User: My target is carbon monoxide dehydrogenase from Oleomonas cavernae, and I have a 66-residue minibinder.

Target sequence: MEMIGAQRVNAPQQAVWEALNDTEVLRQCIPGCESITRVSPTNLEALVTLRIGPVKTSFKGAVTLSDINPPNGYTIKGEGNGGSAGQARGGAKVWLVREGGATVLNYAVNAEVSGKLAQLGARLIDATAKKLADDFFEKLGDIVAPPTAEVLAIREARGPFIWRLIKALVRGIRRLLGGGTSKPTGNPAG

Starting binder: SEVEELAKTLPLDEASFARGLVFVATKIAQGKSDEAKEILDIMAEKVADNPDYIFGVGEFYDLADQ

Folding the sequences together gives this model.
Amino acid sequence: MEMIGAQRVNAPQQAVWEALNDTEVLRQCIPGCESITRVSPTNLEALVTLRIGPVKTSFKGAVTLSDINPPNGYTIKGEGNGGSAGQARGGAKVWLVREGGATVLNYAVNAEVSGKLAQLGARLIDATAKKLADDFFEKLGDIVAPPTAEVLAIREARGPFIWRLIKALVRGIRRLLGGGTSKPTGNPAG
Amino acid sequence: SEVEELAKTLPLDEASFARGLVFVATKIAQGKSDEAKEILDIMAEKVADNPDYIFGVGEFYDLADQ
Repeated sequence: MEMIGAQRVNAPQQAVWEALNDTEVLRQCIPGCESITRVSPTNLEALVTLRIGPVKTSFKGAVTLSDINPPNGYTIKGEGNGGSAGQARGGAKVWLVREGGATVLNYAVNAEVSGKLAQLGARLIDATAKKLADDFFEKLGDIVAPPTAEVLAIREARGPFIWRLIKALVRGIRRLLGGGTSKPTGNPAG
Repeated sequence: SEVEELAKTLPLDEASFARGLVFVATKIAQGKSDEAKEILDIMAEKVADNPDYIFGVGEFYDLADQ
């Protein structure tokens, strides 16, 4: 199943393209990313740890880029080995369109899973893949064109109530435990 | 027990899920991580088909492990 999305980024297309190919930017945008390494011009390897309910799984993933057409887009194919939890496979087609001084970042993503992960059901897998993709591209857009404090406040007020509550509680508990970092997972309002 | 009483109310809507999260957070803050995980196990089972909720529950499992 193919899930389609778009993000409008208030930056030139070249800047968005450069971010899409910057390994450190990718590391920051991928939820749960512990490391990502470019092993060739078209191949990357990543270690990603996700907690989906009670299941915590580390994926060792391989990413292949194809149809590379700078600064317009590329195709991403990915495979991840989650060990006993199963395997994940997917892809994304990414294309950029100039819109005045801004860029529309378009994407079409797909994902398949096997093993224990498949027991979550096709609906949750598809919804999770869309959520992760939306969060990735929103974060990337925010790195390229950082929102103002006013925009951030508007997003916080508009975000789903439950996600705002989760963030507040996690932040409060981490402060009590002496941890200094918060790590938002999948929340577009950040 | 307290866990079983909470299970009867969860997760029917957003308000019930939110109350469960506050209860879990309270248990973690009190250092009662085992009790928090019992509640989280119930919440995770009832919201397994909702990615926003299931990722949210995951955050609290990580905190309880600390």

Where does the binder sit?

Model: Its second and fourth helices cover a hydrophobic helical stretch of the target around Ile166 and Ile173. The fourth also reaches the target's Gly53 loop, its Leu124 helix, and the basic strand residues Arg51 and Lys56. All structures and effects on binding here are computational predictions, not measurements. Each trial makes replacements in the parent sequence, meaning the best binder so far.

User: Would the A48I and G56I variant bind better or worse than the parent sequence?

Model: Worse, by prediction. Binder Ala48, in a loop, grazes target Leu124, while Gly56 in helix 4 grazes target Trp163 and Ile166. The variant cannot be placed reliably. Crowding is plausible, but neither replacement is tested alone.

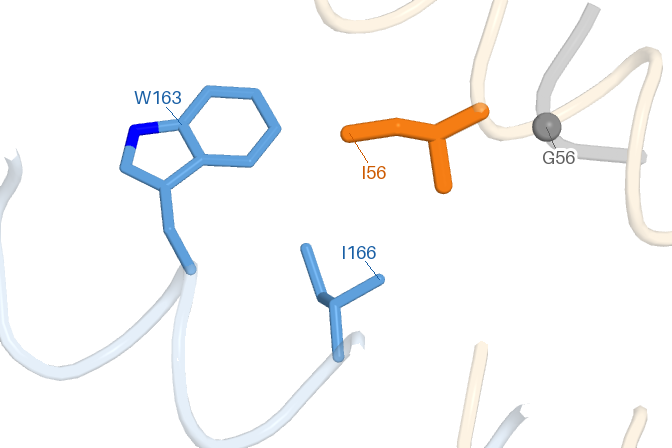
G56I beside target Trp163 and Ile166, with the old residue gray, the new one orange and the target's residues blue. Here and below, any dashes link polar atoms that lie close in one sampled model; the discussion ignores those that don't recur across predictions.

User: Does I28P improve binding?

Model: No, predicted binding declines. Binder Ile28 rests against target Ile173, and with proline the binding mode becomes uncertain. Lacking a backbone amide hydrogen, proline probably disrupts helix 2.

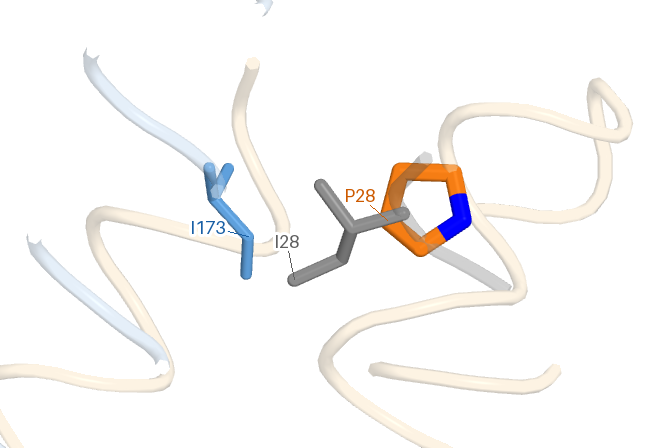
I28P near target Ile173, with the variant laid onto the earlier design's pose.

User: How does V22M change affinity?

Model: Predicted affinity is about unchanged, so the parent sequence stays. Valine and methionine at this helix 2 position both only brush target Leu169, so the extra length appears to add little.

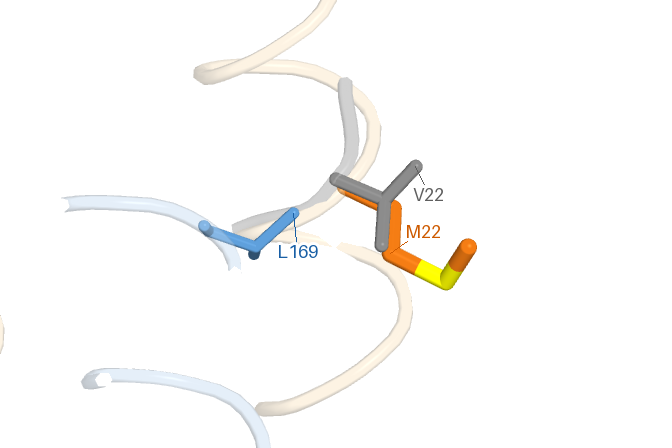
V22M beside target Leu169.

User: Could A18L give a tighter hold?

Model: No, a looser hold is expected. Binder Ala18 in helix 2 lightly touches target Phe161, Ile162 and Leu165. The leucine variant has no dependable placement, perhaps because room here is limited.

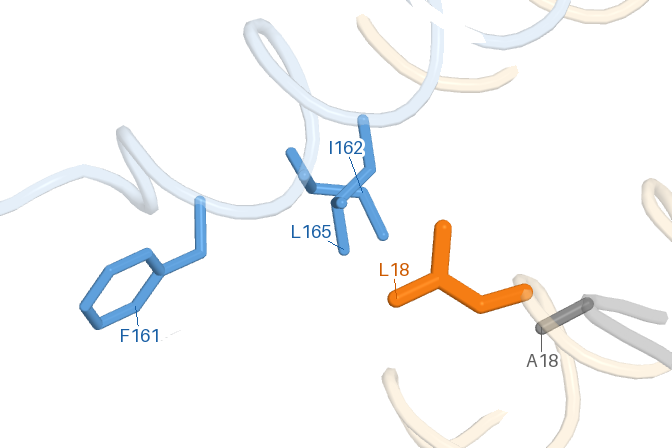
A18L with target Phe161, Ile162 and Leu165.

User: Do A25V and Y53V leave affinity intact?

Model: No, computed affinity drops. Binder Ala25 sits against target Leu169 and Ile173, and binder Tyr53 against target Ile162. No clear complex emerges for the variant. Either branching at 25 or losing the ring at 53 could be responsible.

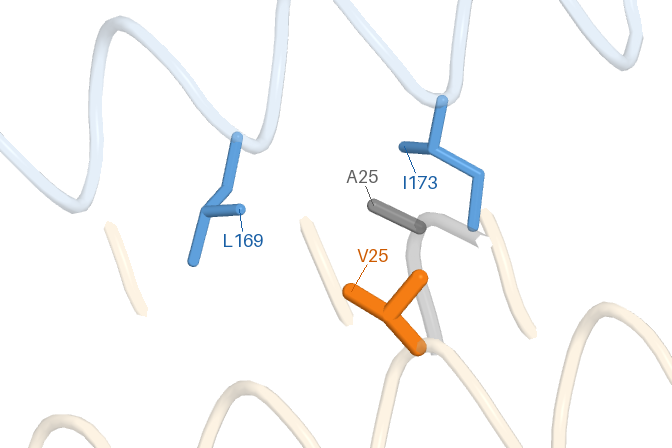
A25V with target Leu169 and Ile173.

User: Do E14F and A25F give better affinity than the parent sequence?

Model: No, poorer predicted affinity. In helix 2, Glu14 lies against target Phe161 and Ile162, and Ala25 against target Leu169 and Ile173. The variant's position is uncertain; despite these hydrophobic neighbors, one or both rings may be too bulky.

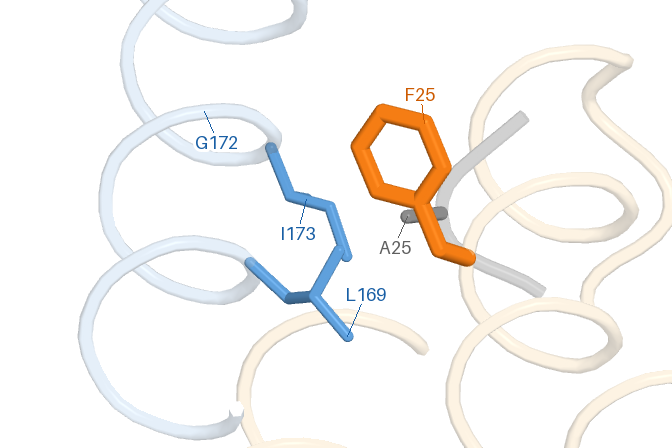
A25F with target Leu169, Gly172 and Ile173.

User: Would I54L with F60M bind better or worse?

Model: Neither; the prediction is about the same, and they are not kept. Binder Leu54 retains the backbone hydrogen bond to target Gly53 and shifts its packing from target Ile52 and Gly53 to Leu124. Binder Phe60 spans target Ile166, Leu169, Val170 and Ile173, whereas methionine merely skims Val170. Gains elsewhere, including binder Leu21 meeting target Leu165, may compensate.

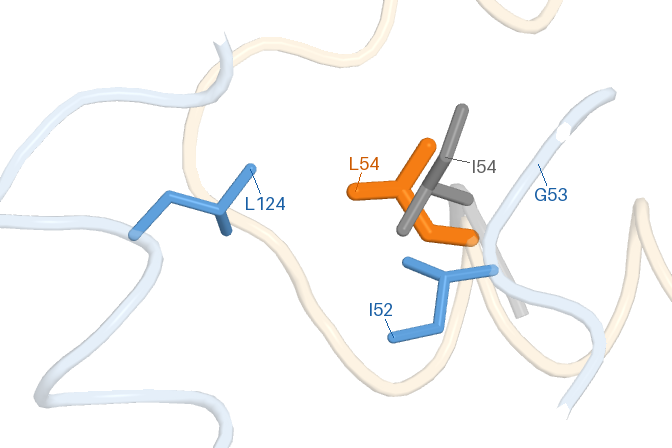
I54L with target Ile52, Gly53 and Leu124.

User: Do I54M and D65E improve binding?

Model: Yes, predicted binding improves, and both enter the parent sequence. Binder Met54 gives up the hydrogen bond but lies across target Gly53, Pro54 and Leu124, where flexibility may help. Binder Glu65 keeps the salt bridge to target Arg51, while binder Asp52 loses its bridge to target Lys131. Neither replacement can be credited alone.

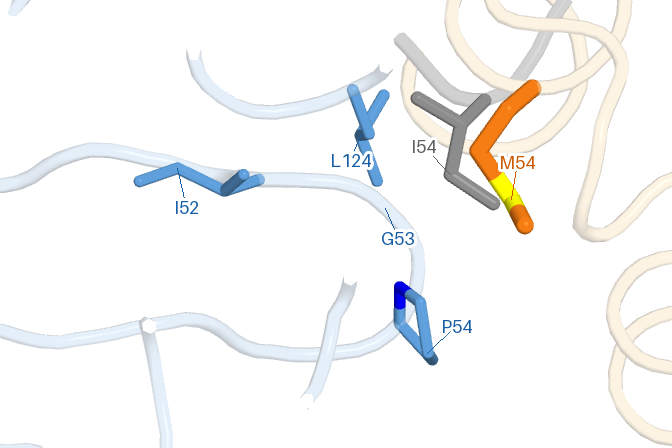
I54M with target Ile52, Gly53, Pro54 and Leu124.

User: How do I28V and L63A change affinity?

Model: They are predicted to lower it. Binder Val28 still meets target Ile173. Binder Leu63 covers target Val170 and Ile173, but alanine reaches only Ile173, so lost hydrophobic packing may be the cost.

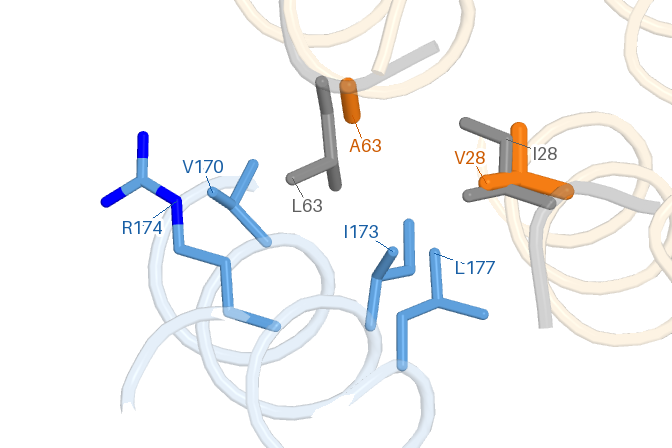
L63A and I28V with target Val170, Ile173, Arg174 and Leu177.

User: Could A18V and M54L tighten the hold?

Model: No, the modelled hold is looser. Binder Val18 presses on target Leu165, which alanine only grazes. Binder Leu54 regains target Ile52 and the Gly53 hydrogen bond but leaves Pro54. Other contacts come and go, offering no clear explanation.

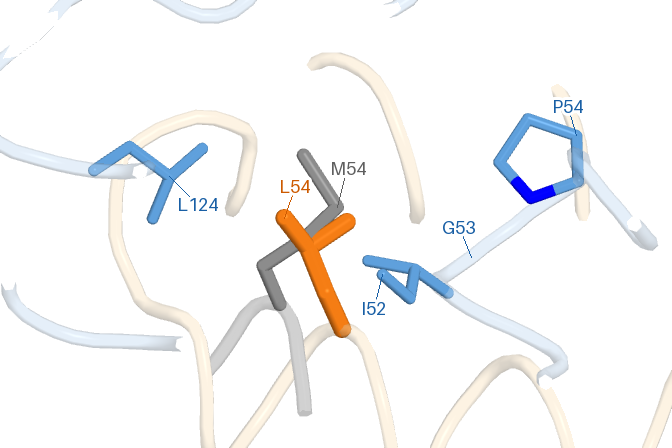
M54L with target Ile52, Gly53, Pro54 and Leu124.

User: Does G58Y leave affinity intact?

Model: No, predicted affinity drops sharply. Binder Gly58 just touches target Arg51 and Gly53, and the tyrosine variant finds no convincing fit. A large ring probably keeps helix 4 from approaching the target loop.

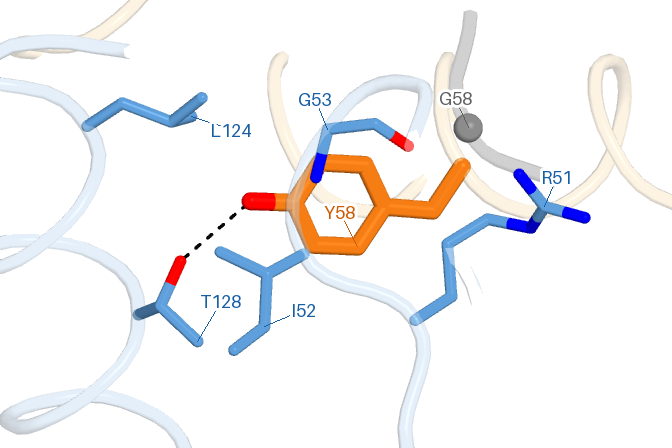
G58Y with target Arg51, Ile52, Gly53, Leu124 and Thr128.

User: Does I28V alone give better affinity?

Model: No, computed affinity is about equal, and Ile28 stays. Both side chains contact target Ile173. This points to L63A as the likely liability in the earlier pair.

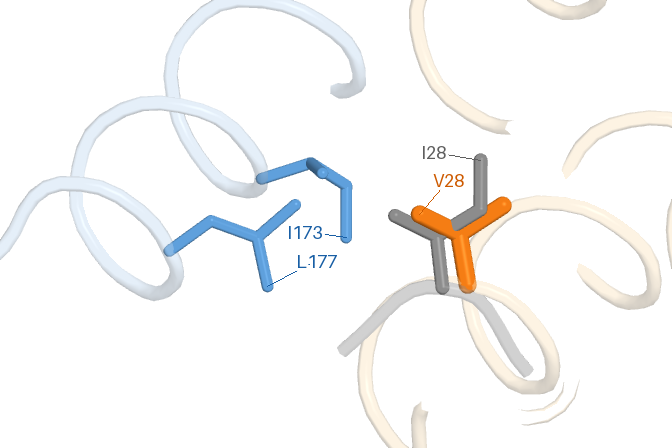
I28V with target Ile173 and Leu177.

User: Would D52V with Y61L bind better or worse?

Model: Better, by prediction, and both are carried forward. Binder Asp52 hardly reaches target Trp163, whereas valine settles against it, plausibly a better match for the largely nonpolar ring. Binder Leu61 keeps tyrosine's contacts with target Arg51 and Pro54. Their separate contributions are unknown.

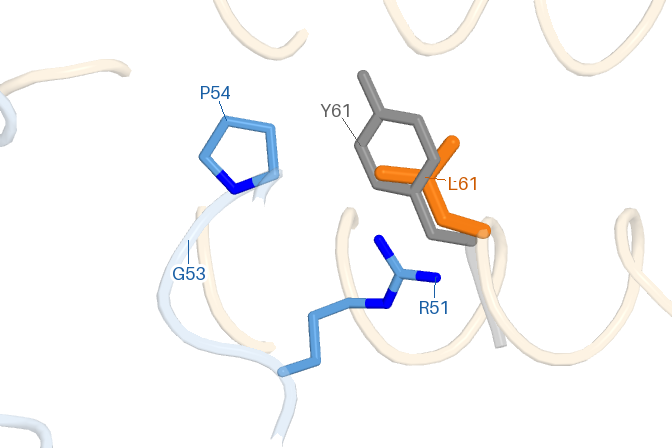
Y61L with target Arg51, Gly53 and Pro54.

User: Do A29I and E59I improve binding?

Model: Yes, modelled binding improves, and both are kept. Binder Ala29 only brushes target Leu176, while isoleucine engages it and Ile173. Binder Glu59 by now only skims target Ile166 and Val170, while isoleucine leans on Trp163. Together they seem to extend the hydrophobic interface.

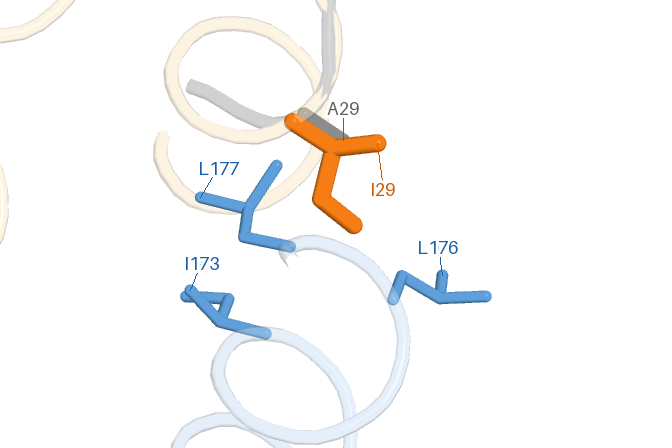
A29I with target Ile173, Leu176 and Leu177.

User: How does F55I change affinity?

Model: It is predicted to raise it, and joins the parent sequence. Binder Ile55 keeps phenylalanine's contacts with target Ala127, Lys131 and Trp163, dropping Thr128, and binder Asp62 regains packing against target Arg51. The smaller side chain may fit more easily between the target's helices.

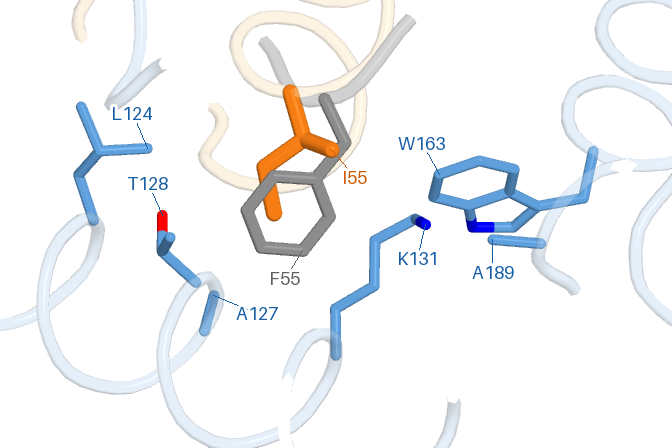
F55I with target Leu124, Ala127, Thr128, Lys131 and Trp163.

User: Could L21P and F60Y give a tighter hold?

Model: No, a far looser hold is predicted, with no trustworthy arrangement of the complex. Binder Leu21 meets target Ile166, and binder Phe60 covers target Ile166, Leu169, Val170 and Ile173. Proline may distort helix 2, and tyrosine may bury an unpaired hydroxyl; either could contribute.

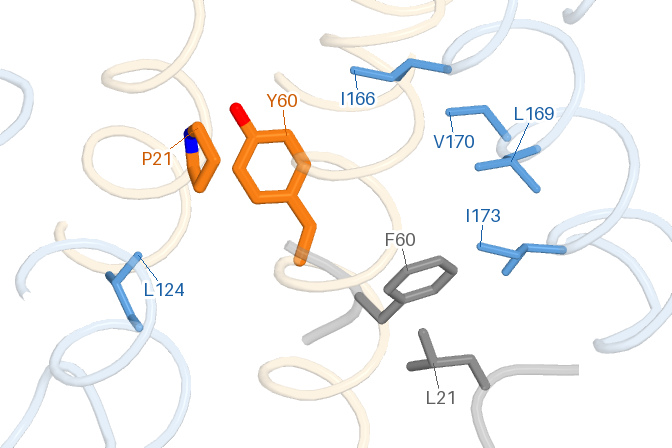
F60Y and L21P with target Leu124, Ile166, Leu169, Val170 and Ile173.

User: Does A18V alone leave affinity intact?

Model: No, expected affinity drops. Valine again firms up alanine's light contact with target Leu165, and binder Ala25 loses target Leu169, as also happens alongside M54L. Taken with A18L, this suggests that bulk at 18 displaces helix 2.

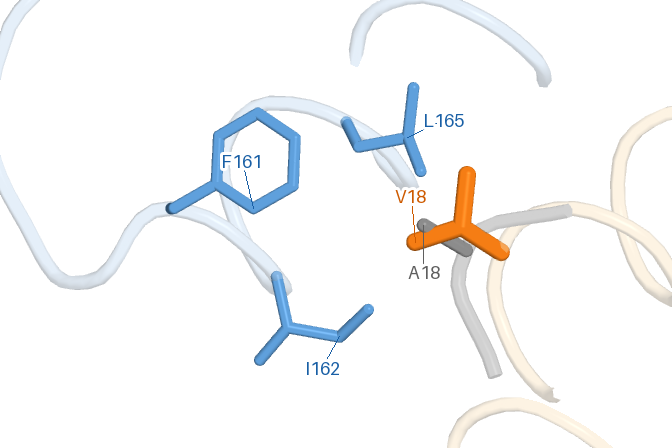
A18V with target Phe161, Ile162 and Leu165.

User: Which design is best overall?

Model: The one carrying A29I, D52V, I54M, F55I, E59I, Y61L and D65E. It is predicted to bind far better than the start, with a confidently modelled interface.

Final binder: SEVEELAKTLPLDEASFARGLVFVATKIIQGKSDEAKEILDIMAEKVADNPVYMIGVGIFLDLAEQ

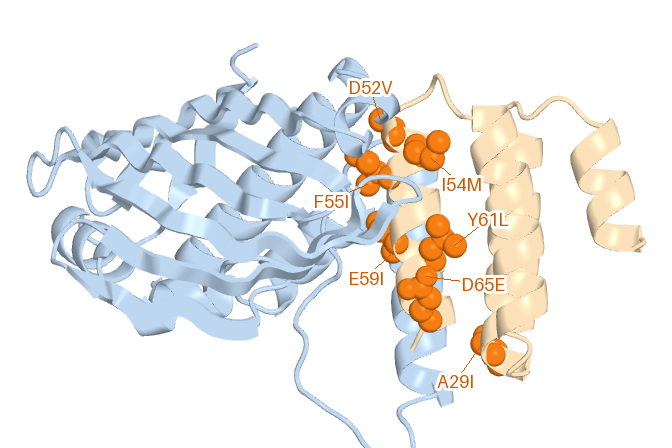
The final complex, with the target pale blue, the binder pale orange and side chains that differ from the start as orange spheres.

User: What does this target want from a binder?

Model: The predictions favor a broad hydrophobic face, with binder Leu21, Ala25, Ile28, Ile29, Phe60 and Leu63 covering the target helix from Ile166 to Leu176. They favor aliphatic side chains at binder positions 52, 55 and 59 around target Trp163, though only F55I is tested alone. Binder Met54 and Leu61 cover the loop at target Pro54, while acidic residues at binder positions 62 and 65 pair with target Arg51 and Lys56.

They also favor keeping binder Ala18 and Gly58 small, and possibly Ala25 and Gly56, whose replacements come only in pairs. They disfavor proline in helix 2 and, probably, shortening Leu63.